# Mutating a nanobody against ribosomal protein bS20

The target is bS20, a protein of the small ribosomal subunit, here from Acidobacteriota. The site is a largely helical surface in its C-terminal half, together with the loop that ends the chain. The binder is a 120-residue nanobody. All structures and binding outcomes here come from computer prediction, and none is measured.

Target sequence: MANHKSAAKKAKQDIARRARNRAGKSRLRTELKKIRKLIQEGSSEAVTKLPAMYSLIDRSAKKGFIHQNAADRLKARLASHMPAAQ

Starting binder sequence: QVKLQQSGGGLVQPGGSLRLSCAASESNLNILMEGWYRQAPGNQRELVATIISSGFTNYADSVKGRFTISRDNAKNTVYLQMNNLEPGDTAVYYCNLFVQRSPNSADQYWGQGTQVTVSS

This is the structural model for those sequences.
Amino acid sequence: MANHKSAAKKAKQDIARRARNRAGKSRLRTELKKIRKLIQEGSSEAVTKLPAMYSLIDRSAKKGFIHQNAADRLKARLASHMPAAQ
Amino acid sequence: QVKLQQSGGGLVQPGGSLRLSCAASESNLNILMEGWYRQAPGNQRELVATIISSGFTNYADSVKGRFTISRDNAKNTVYLQMNNLEPGDTAVYYCNLFVQRSPNSADQYWGQGTQVTVSS
């Protein structure tokens, strides 16, 4: 009885966790697409959005939506492609 | 207003080493990323190396294993150690700094450049 009830609870928690992870990854991809488009367009708005983007990437890693190594790579590559001031 | 003071360039023979320095005029900056770029005459500016606040580094394939980016937080300075230099490394080298000013505000700064010439 107790083992069956505990197994059902864990299965429900696992489903919810997987759904949150998928939603979190989807939000991250959406925001990355937006800032990458600004970078491609050479928009100075990309530089303005960099702190918020870094914060989202860091929170995504903290919540387990992505690995820390992926977060570090994303941040480094994003900044390295920013428009150069002339 | 942050100023970037570059130093350490010059003329060196192939196989030689140089260390480039880039010191920021302000301390206690909330740094998002620092980088080194280079530009040879007639070419586009290209990435050489980056370092983010966590210490994670990234390098262009052409310099990997020969160049090392590092940061001294106490001196507010980023370095590029360049070993086993080749004539193809000849360029003007620029340091780059991204500073967070608020959750929604960042500034980008560039040094004025330093010449590195690798010639036999």

Numbering is sequential along each chain, with no antibody scheme applied. At the start, the binder's CDR1 loop lies against target Leu50, Pro51, Tyr54 and Ala79. CDR2 covers target Asp72, Arg73, Lys75 and Ala76, CDR3 reaches target Val47, Leu50, Pro51, Met82 and Pro83, and the framework meets target Ser80 and Ala84.

Every mutation is in the binder. Each trial is made on, and compared with, the best design so far, called the reference.

## Trial 1: Pro103→Ile

Binding is evaluated for Pro103→Ile, which is predicted to help. In CDR3, the proline only grazes target Pro51 and Ala52. Isoleucine rests against Ala52 and forms a backbone-to-backbone hydrogen bond with it. Unlike proline, it has a backbone NH to donate and leaves the loop more freedom, which may let this segment settle onto the helix. Ile103 joins the reference.

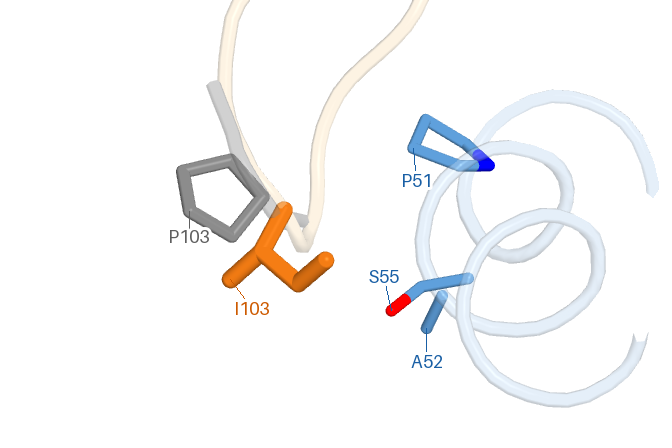
Pro103→Ile beside target Pro51, Ala52 and Ser55, with the old side chain gray, the new one orange and the target's residues blue. The close-ups each come from a single predicted structure, whose polar contacts are dashed; only those that persist from model to model count as bonds in the text.

## Trial 2: Phe56→Thr

If Phe56→Thr is made, the binder is expected to bind worse. The CDR2 phenylalanine lies across target Asp72, Arg73 and Ala76. Threonine stays against Asp72 and hydrogen-bonds to it, but leaves the other two. An exposed polar bond, which competes with water, may be poor compensation for the lost nonpolar cover. Phe56 stays.

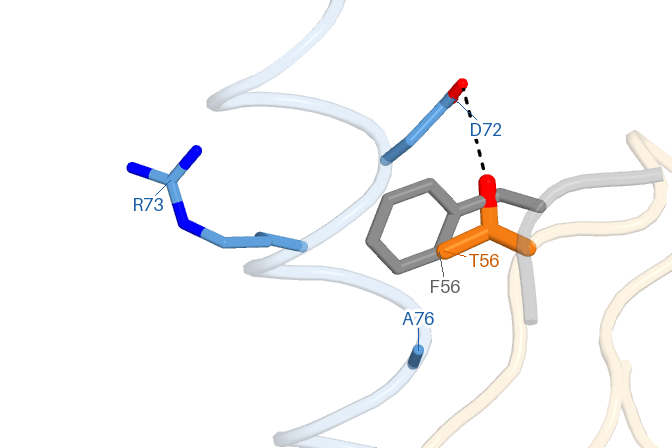
Phe56→Thr with target Asp72, Arg73 and Ala76.

## Trial 3: Met33→Phe

Due to Met33→Phe, the modelled interaction is reinforced. In CDR1, methionine reaches only target Ala79, whereas phenylalanine also meets Leu50 and Met82. The broad, rigid ring plausibly fills this hydrophobic patch more completely.

Nearby, binder Thr50 and Asn58 gain hydrogen bonds to target Ser80, and binder Tyr37 trades its bond to the Ser80 backbone for contact with target Ala84. Binder Phe98 loses target Leu50 and Ala79. Phe33 is carried forward.

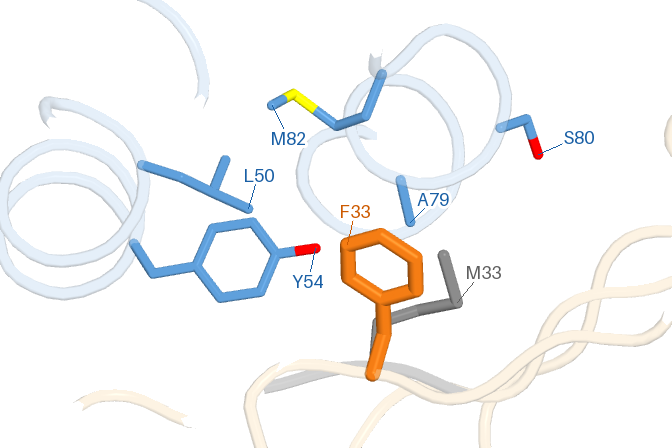
Met33→Phe among target Leu50, Tyr54, Ala79, Ser80 and Met82.

## Trial 4: Phe56→Asn

Phe56→Asn is evaluated for its effect on binding, and the computed call is unfavorable. Asparagine keeps target Asp72 but, like threonine, gives up Arg73 and Ala76. Binder Asn58 moves against target Ala76 and Ser80, while binder Thr50 loses its bond to Ser80. A small polar side chain again seems ill suited to position 56, and the reference is unchanged.

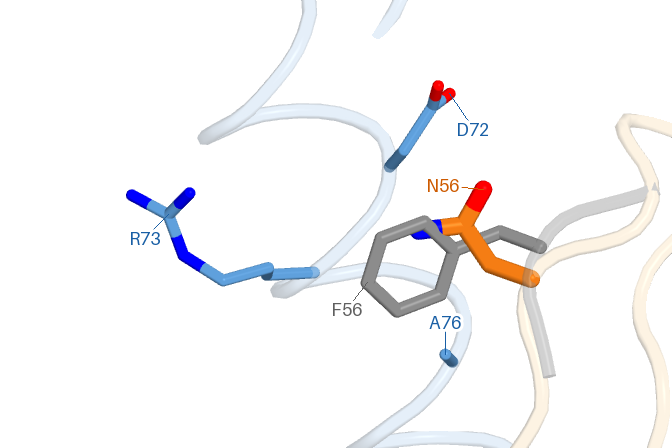
Phe56→Asn with target Asp72, Arg73 and Ala76.

## Trial 5: Leu32→Ile + Ser54→Gly

Under Leu32→Ile + Ser54→Gly, the predicted affinity hardly moves. In CDR1, isoleucine keeps target Tyr54 and exchanges Pro51 for Leu50. In CDR2, glycine loses the serine's hydrogen bond to target Asp72 and makes no lasting contact. Binder Phe33 also slides from target Leu50 and Met82 toward Ser80. The Asp72 bond looks dispensable, unless other changes offset its loss. Neither mutation is kept.

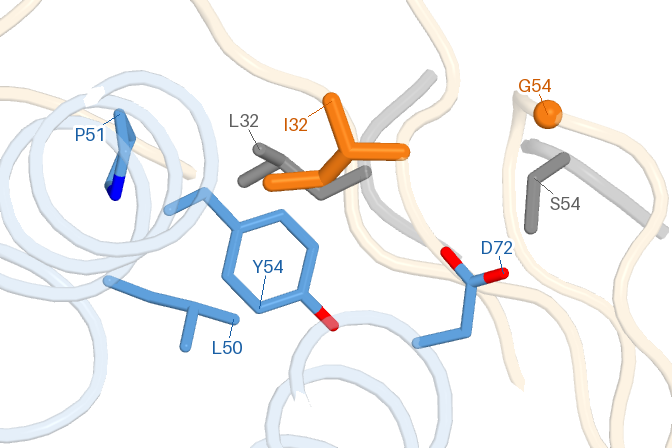
Leu32→Ile + Ser54→Gly with target Leu50, Pro51, Tyr54 and Asp72.

## Trial 6: Leu32→Ile

Tested alone, Leu32→Ile neither helps nor hurts predicted binding. Isoleucine again touches target Leu50 and Tyr54 where leucine touches Pro51 and Tyr54, and binder Phe33 shifts toward target Ala76 and Ser80. Either aliphatic isomer appears to suit this hydrophobic surface. The result also suggests that Gly54 costs little in the previous trial. Leu32 remains.

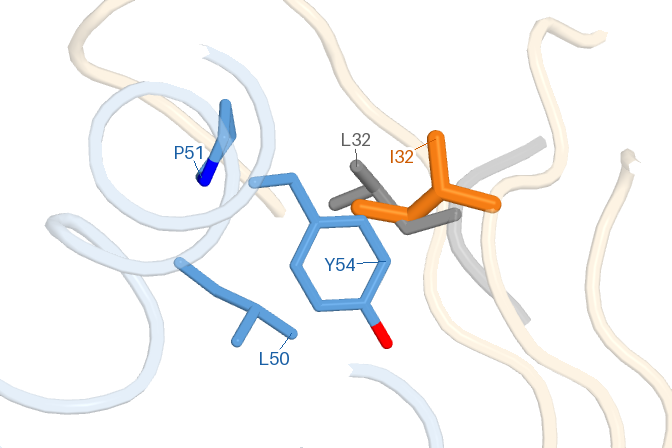
Leu32→Ile against target Leu50, Pro51 and Tyr54.

## Trial 7: Phe33→Met + Ser105→Lys

With Phe33→Met + Ser105→Lys, the binder is predicted to bind worse. Methionine retains target Ala79 but lets go of Leu50 and Met82, and binder Thr50 and Asn58 lose their bonds to target Ser80. In CDR3, lysine skims target Thr48 and Pro51 just as serine does. Undoing the gain of trial 3 is a likely cause, though the lysine's share is unknown. Both are discarded.

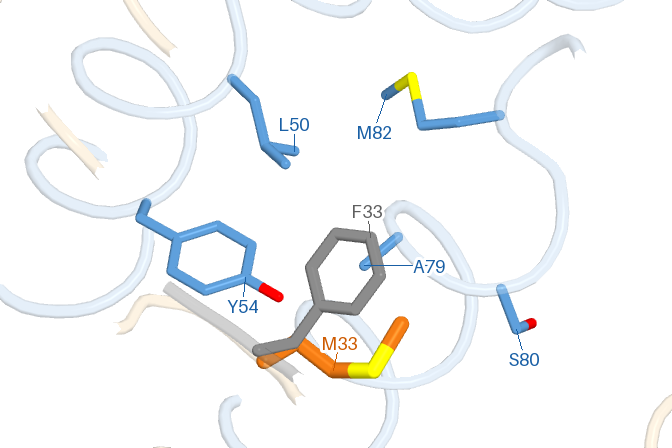
Phe33→Met among target Leu50, Tyr54, Ala79, Ser80 and Met82.

## Trial 8: Asn104→Leu

Due to Asn104→Leu, the modelled interaction is severely undermined. Both side chains merely brush target Thr48, but the neighboring binder Ile103 loses its backbone bond and its packing with target Ala52. Asparagine can adopt turn conformations that leucine disfavors, so position 104 may act through the shape of CDR3. Asn104 stays.

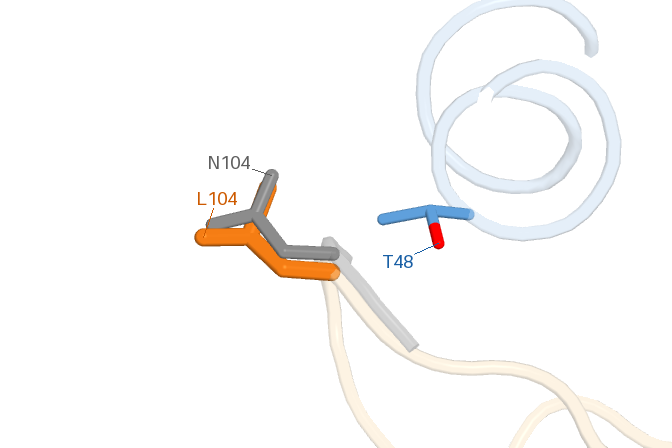
Asn104→Leu near target Thr48.

## Trial 9: Ser54→Thr

For Ser54→Thr, the computed call on binding is neutral. Threonine preserves the hydroxyl and its hydrogen bond to target Asp72, and the added methyl group finds no new partner. The reference keeps Ser54.

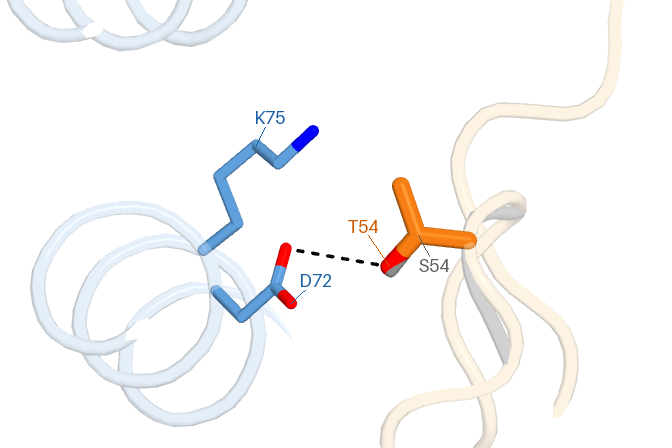
Ser54→Thr near target Asp72 and Lys75.

## Trial 10: Asn104→Ser

Under Asn104→Ser, the predicted affinity moves downward. Serine, like asparagine, has only a glancing contact with target Thr48, and no other contact changes, so the interface does not explain the drop. Being small and polar is apparently not enough here. Serine is not adopted.

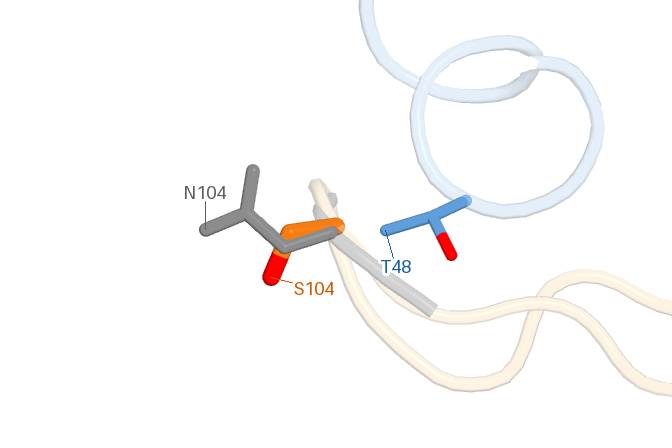
Asn104→Ser near target Thr48.

## Trial 11: Gln100→Glu + Asn104→His

Binding is evaluated for Gln100→Glu + Asn104→His, which leaves the prediction about the same. In CDR3, glutamate lies against target Pro51 as the similarly shaped glutamine does, and histidine remains at the fringe of target Thr48. Binder Phe33 shifts from target Leu50 and Met82 to Ala76 and Ser80. Histidine may mimic asparagine's hydrogen bonding and turn preferences better than leucine or serine, but the pair could also hide opposing effects. Neither is kept.

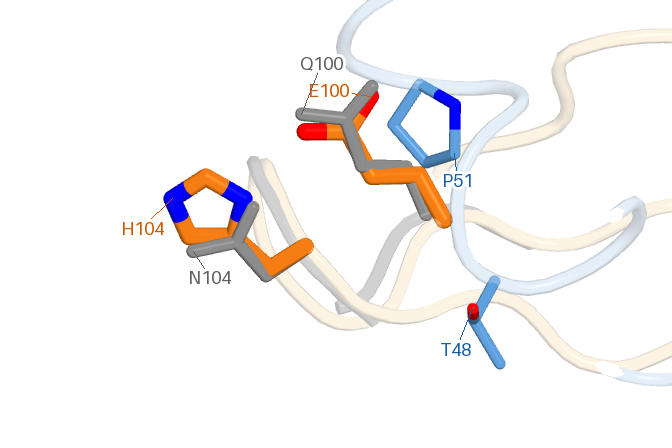
Gln100→Glu + Asn104→His with target Thr48 and Pro51.

## Trial 12: Leu32→Pro + Ile103→Val

If Leu32→Pro + Ile103→Val is introduced, binding is expected to worsen. Proline holds target Tyr54 but loses Pro51. Valine keeps the backbone bond to target Ala52 without the isoleucine's packing. Binder Phe33 shifts as in the previous trial. Both mutations shrink a hydrophobic contact, and proline also constrains CDR1, so either could be responsible. The reference stands.

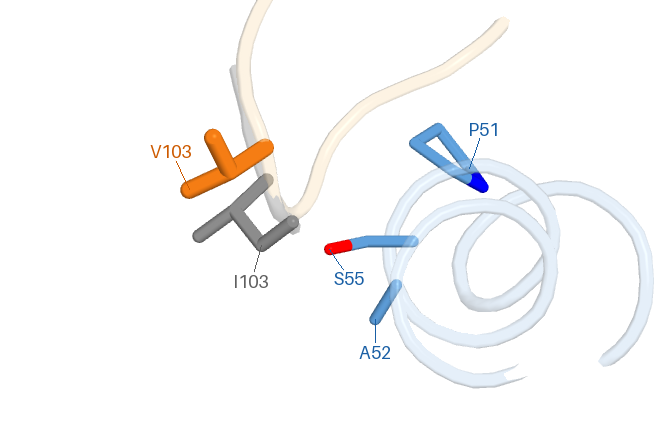
Ile103→Val beside target Pro51, Ala52 and Ser55.

## Trial 13: Asn58→Met + Gln100→Ile

Due to Asn58→Met + Gln100→Ile, the predicted interaction is weakened. In CDR2, methionine replaces the asparagine's hydrogen bond to target Ser80 with packing against Ala76 and Arg77, and binder Thr50 also loses its Ser80 bond. Isoleucine touches target Pro51 as glutamine does. Removing polar partners from Ser80 may be costly, but the mutations are not separated. Neither is carried forward.

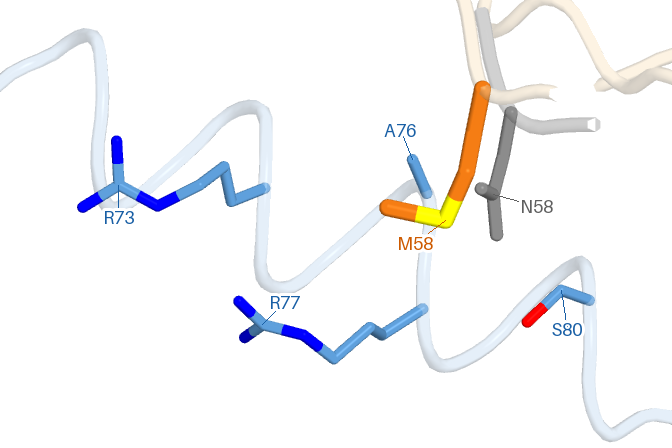
Asn58→Met with target Arg73, Ala76, Arg77 and Ser80.

## Trial 14: Phe56→Val + Phe98→Val

Phe56→Val + Phe98→Val is evaluated, and the predicted effect on binding is favorable. Val56 gives up target Arg73 but keeps Asp72 and Ala76. In CDR3, Val98 only skims target Val47, where phenylalanine presses against both Val47 and Met82. Binder Thr50 and Asn58 lose their bonds to target Ser80, and binder Ser54 loses its bond to Asp72. Thr50 now rests against Ser80, while Asn58 meets target Ala76 and hydrogen-bonds to its backbone.

Removing two bulky rings may let the binder seat differently, though neither mutation can be credited alone. Valine is nonpolar and retains Ala76, which may distinguish it from threonine and asparagine at position 56. Both valines enter the reference.

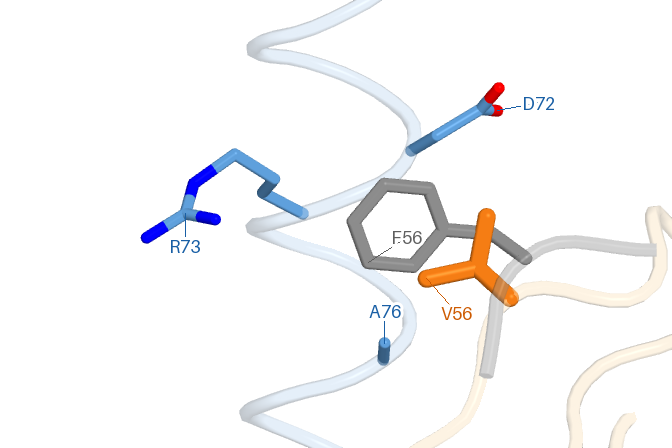
Phe56→Val with target Asp72, Arg73 and Ala76.

## Trial 15: Asn58→Gln

Under Asn58→Gln, the computed affinity is essentially unchanged. The longer amide still lies against target Ala76 and Ser80 but drops the bond to the Ala76 backbone. That bond therefore seems to contribute little by itself. Asn58 remains.

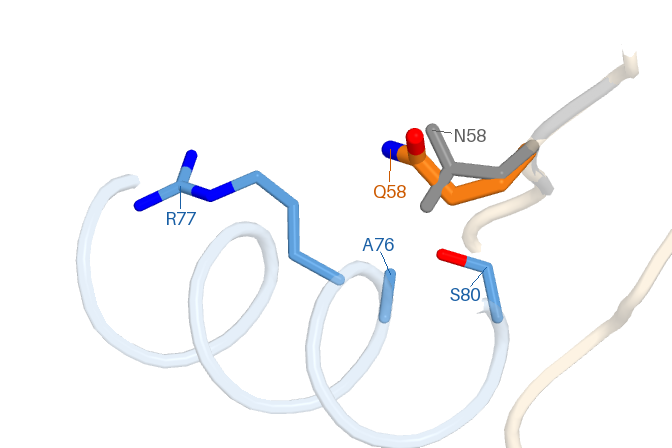
Asn58→Gln with target Ala76, Arg77 and Ser80.

## Trial 16: Phe33→Met

On its own, Phe33→Met hurts predicted binding. Methionine once more reaches only target Ala79, abandoning Leu50 and Met82, and a new contact between binder Gln108 and target Val47 does not make up the difference. The aromatic ring is thus preferred in this background as well as in trial 3. Phe33 stays.

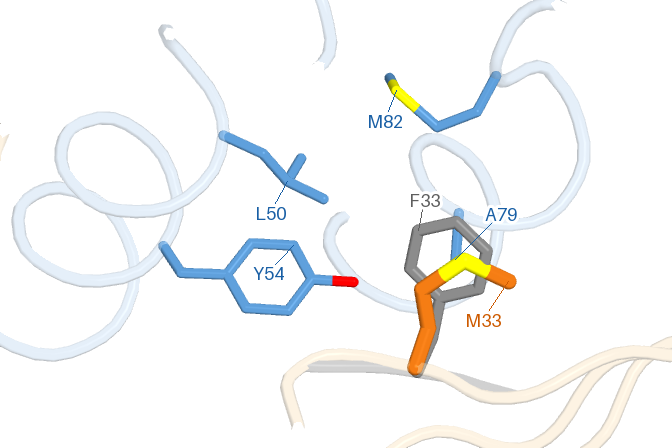
Phe33→Met among target Leu50, Tyr54, Ala79 and Met82.

## Trial 17: Ser54→Asn

If Ser54→Asn is made, the binder is expected to bind about equally well. Serine now sits at the edge of target Asp72, and asparagine restores a hydrogen bond to it. However, binder Val56 and Asn58 both lose hold of target Ala76. The changes may cancel, or this position may simply matter little. Ser54 is retained.

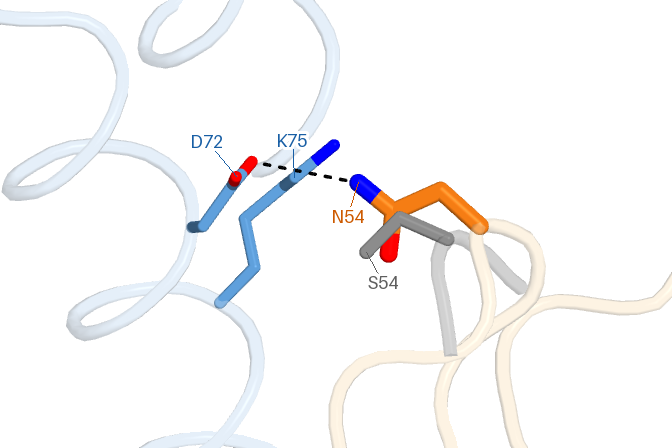
Ser54→Asn near target Asp72 and Lys75.

## Trial 18: Leu32→Asn + Ser105→Thr

Due to Leu32→Asn + Ser105→Thr, the modelled interaction is greatly undermined. Leucine here spans target Leu50, Pro51 and Tyr54. Asparagine loses Pro51 and sets a polar amide against the other two, which probably carries a desolvation cost. Threonine grazes target Thr48 and Pro51 as serine does, but its branching could disturb CDR3, so the cause remains uncertain. Both are dropped.

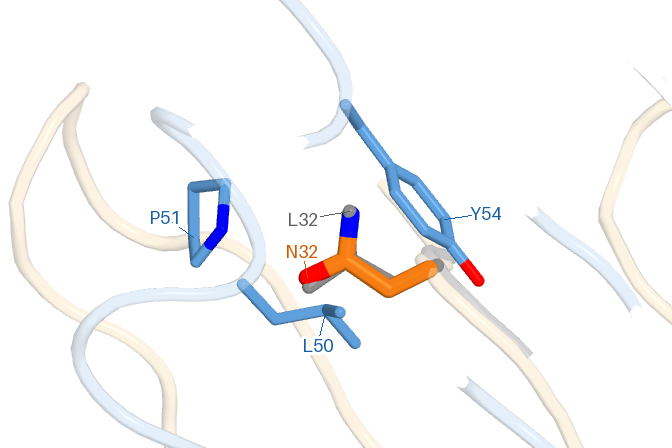
Leu32→Asn against target Leu50, Pro51 and Tyr54.

## Trial 19: Ile52→Val + Ser105→Tyr

For Ile52→Val + Ser105→Tyr, the computed call is strongly unfavorable. In CDR2, isoleucine bridges target Asp72, Lys75 and Ala76, while the shorter valine reaches only Ala76. Tyrosine, despite its size, still only brushes target Thr48 and Pro51. Packing is also lost between binder Val56 and target Asp72, binder Asn58 and target Ala76, and binder Ile103 and target Ala52. Both CDR2 and CDR3 appear to loosen, and either mutation could contribute. The reference is unchanged.

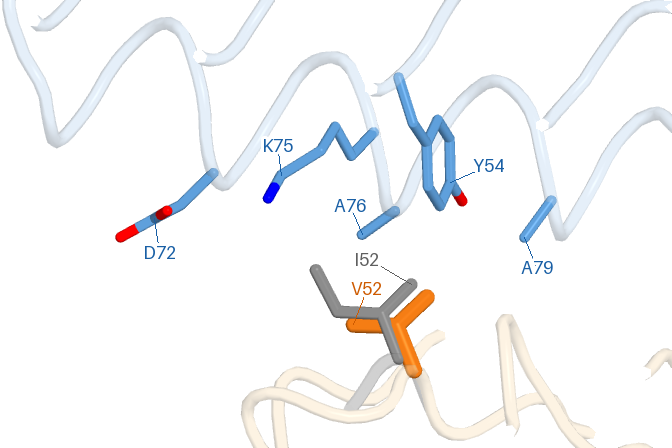
Ile52→Val with target Tyr54, Asp72, Lys75, Ala76 and Ala79.

## The resulting design

The best design is the reference from trial 14, carrying Met33→Phe + Phe56→Val + Phe98→Val + Pro103→Ile. It is predicted to bind far better than the starting nanobody, with a confidently modelled interface.

Final binder sequence: QVKLQQSGGGLVQPGGSLRLSCAASESNLNILFEGWYRQAPGNQRELVATIISSGVTNYADSVKGRFTISRDNAKNTVYLQMNNLEPGDTAVYYCNLVVQRSINSADQYWGQGTQVTVSS

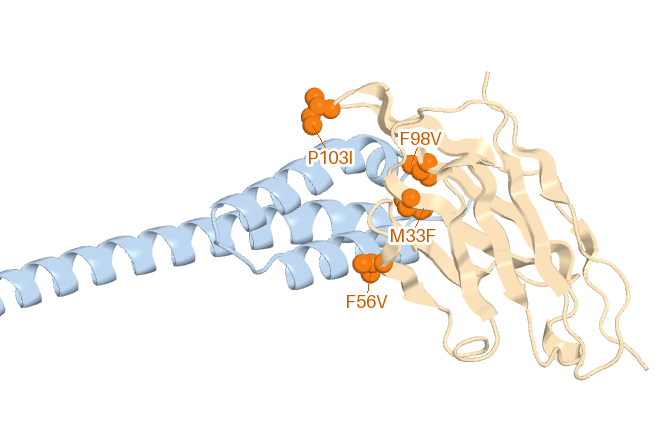
The final complex, with the target pale blue, the binder pale orange and the side chains that differ from the start as orange spheres.

## What this target wants from a binder

The predictions favor hydrophobic cover of the target's helices. Binder position 33 does better with phenylalanine than methionine, reaching target Leu50, Ala79 and Met82. Position 32 takes leucine or isoleucine against target Leu50 and Tyr54. Isoleucine at 103 supplies both packing and a backbone bond to target Ala52, while binder Gln100 and Ala106 flank target Pro51.

Around target Asp72 and Ala76, the predictions favor Ile52 and a nonpolar residue at 56, with valine there supported only alongside Val98. Either amide serves at 58, and position 54 tolerates several small residues, with no evident reward for bonding to Asp72. Framework Tyr37, Leu47 and Trp110 meet target Ser80 and Ala84 but are untested.

The predictions argue against small polar residues at 56, proline at 103, and leucine or serine at 104, even though that position hardly meets the target. With less certainty, because they appear only in pairs, they also discourage proline or asparagine at 32, shortening Ile52 or Ile103, combining Met58 with Ile100, and enlarging Ser105.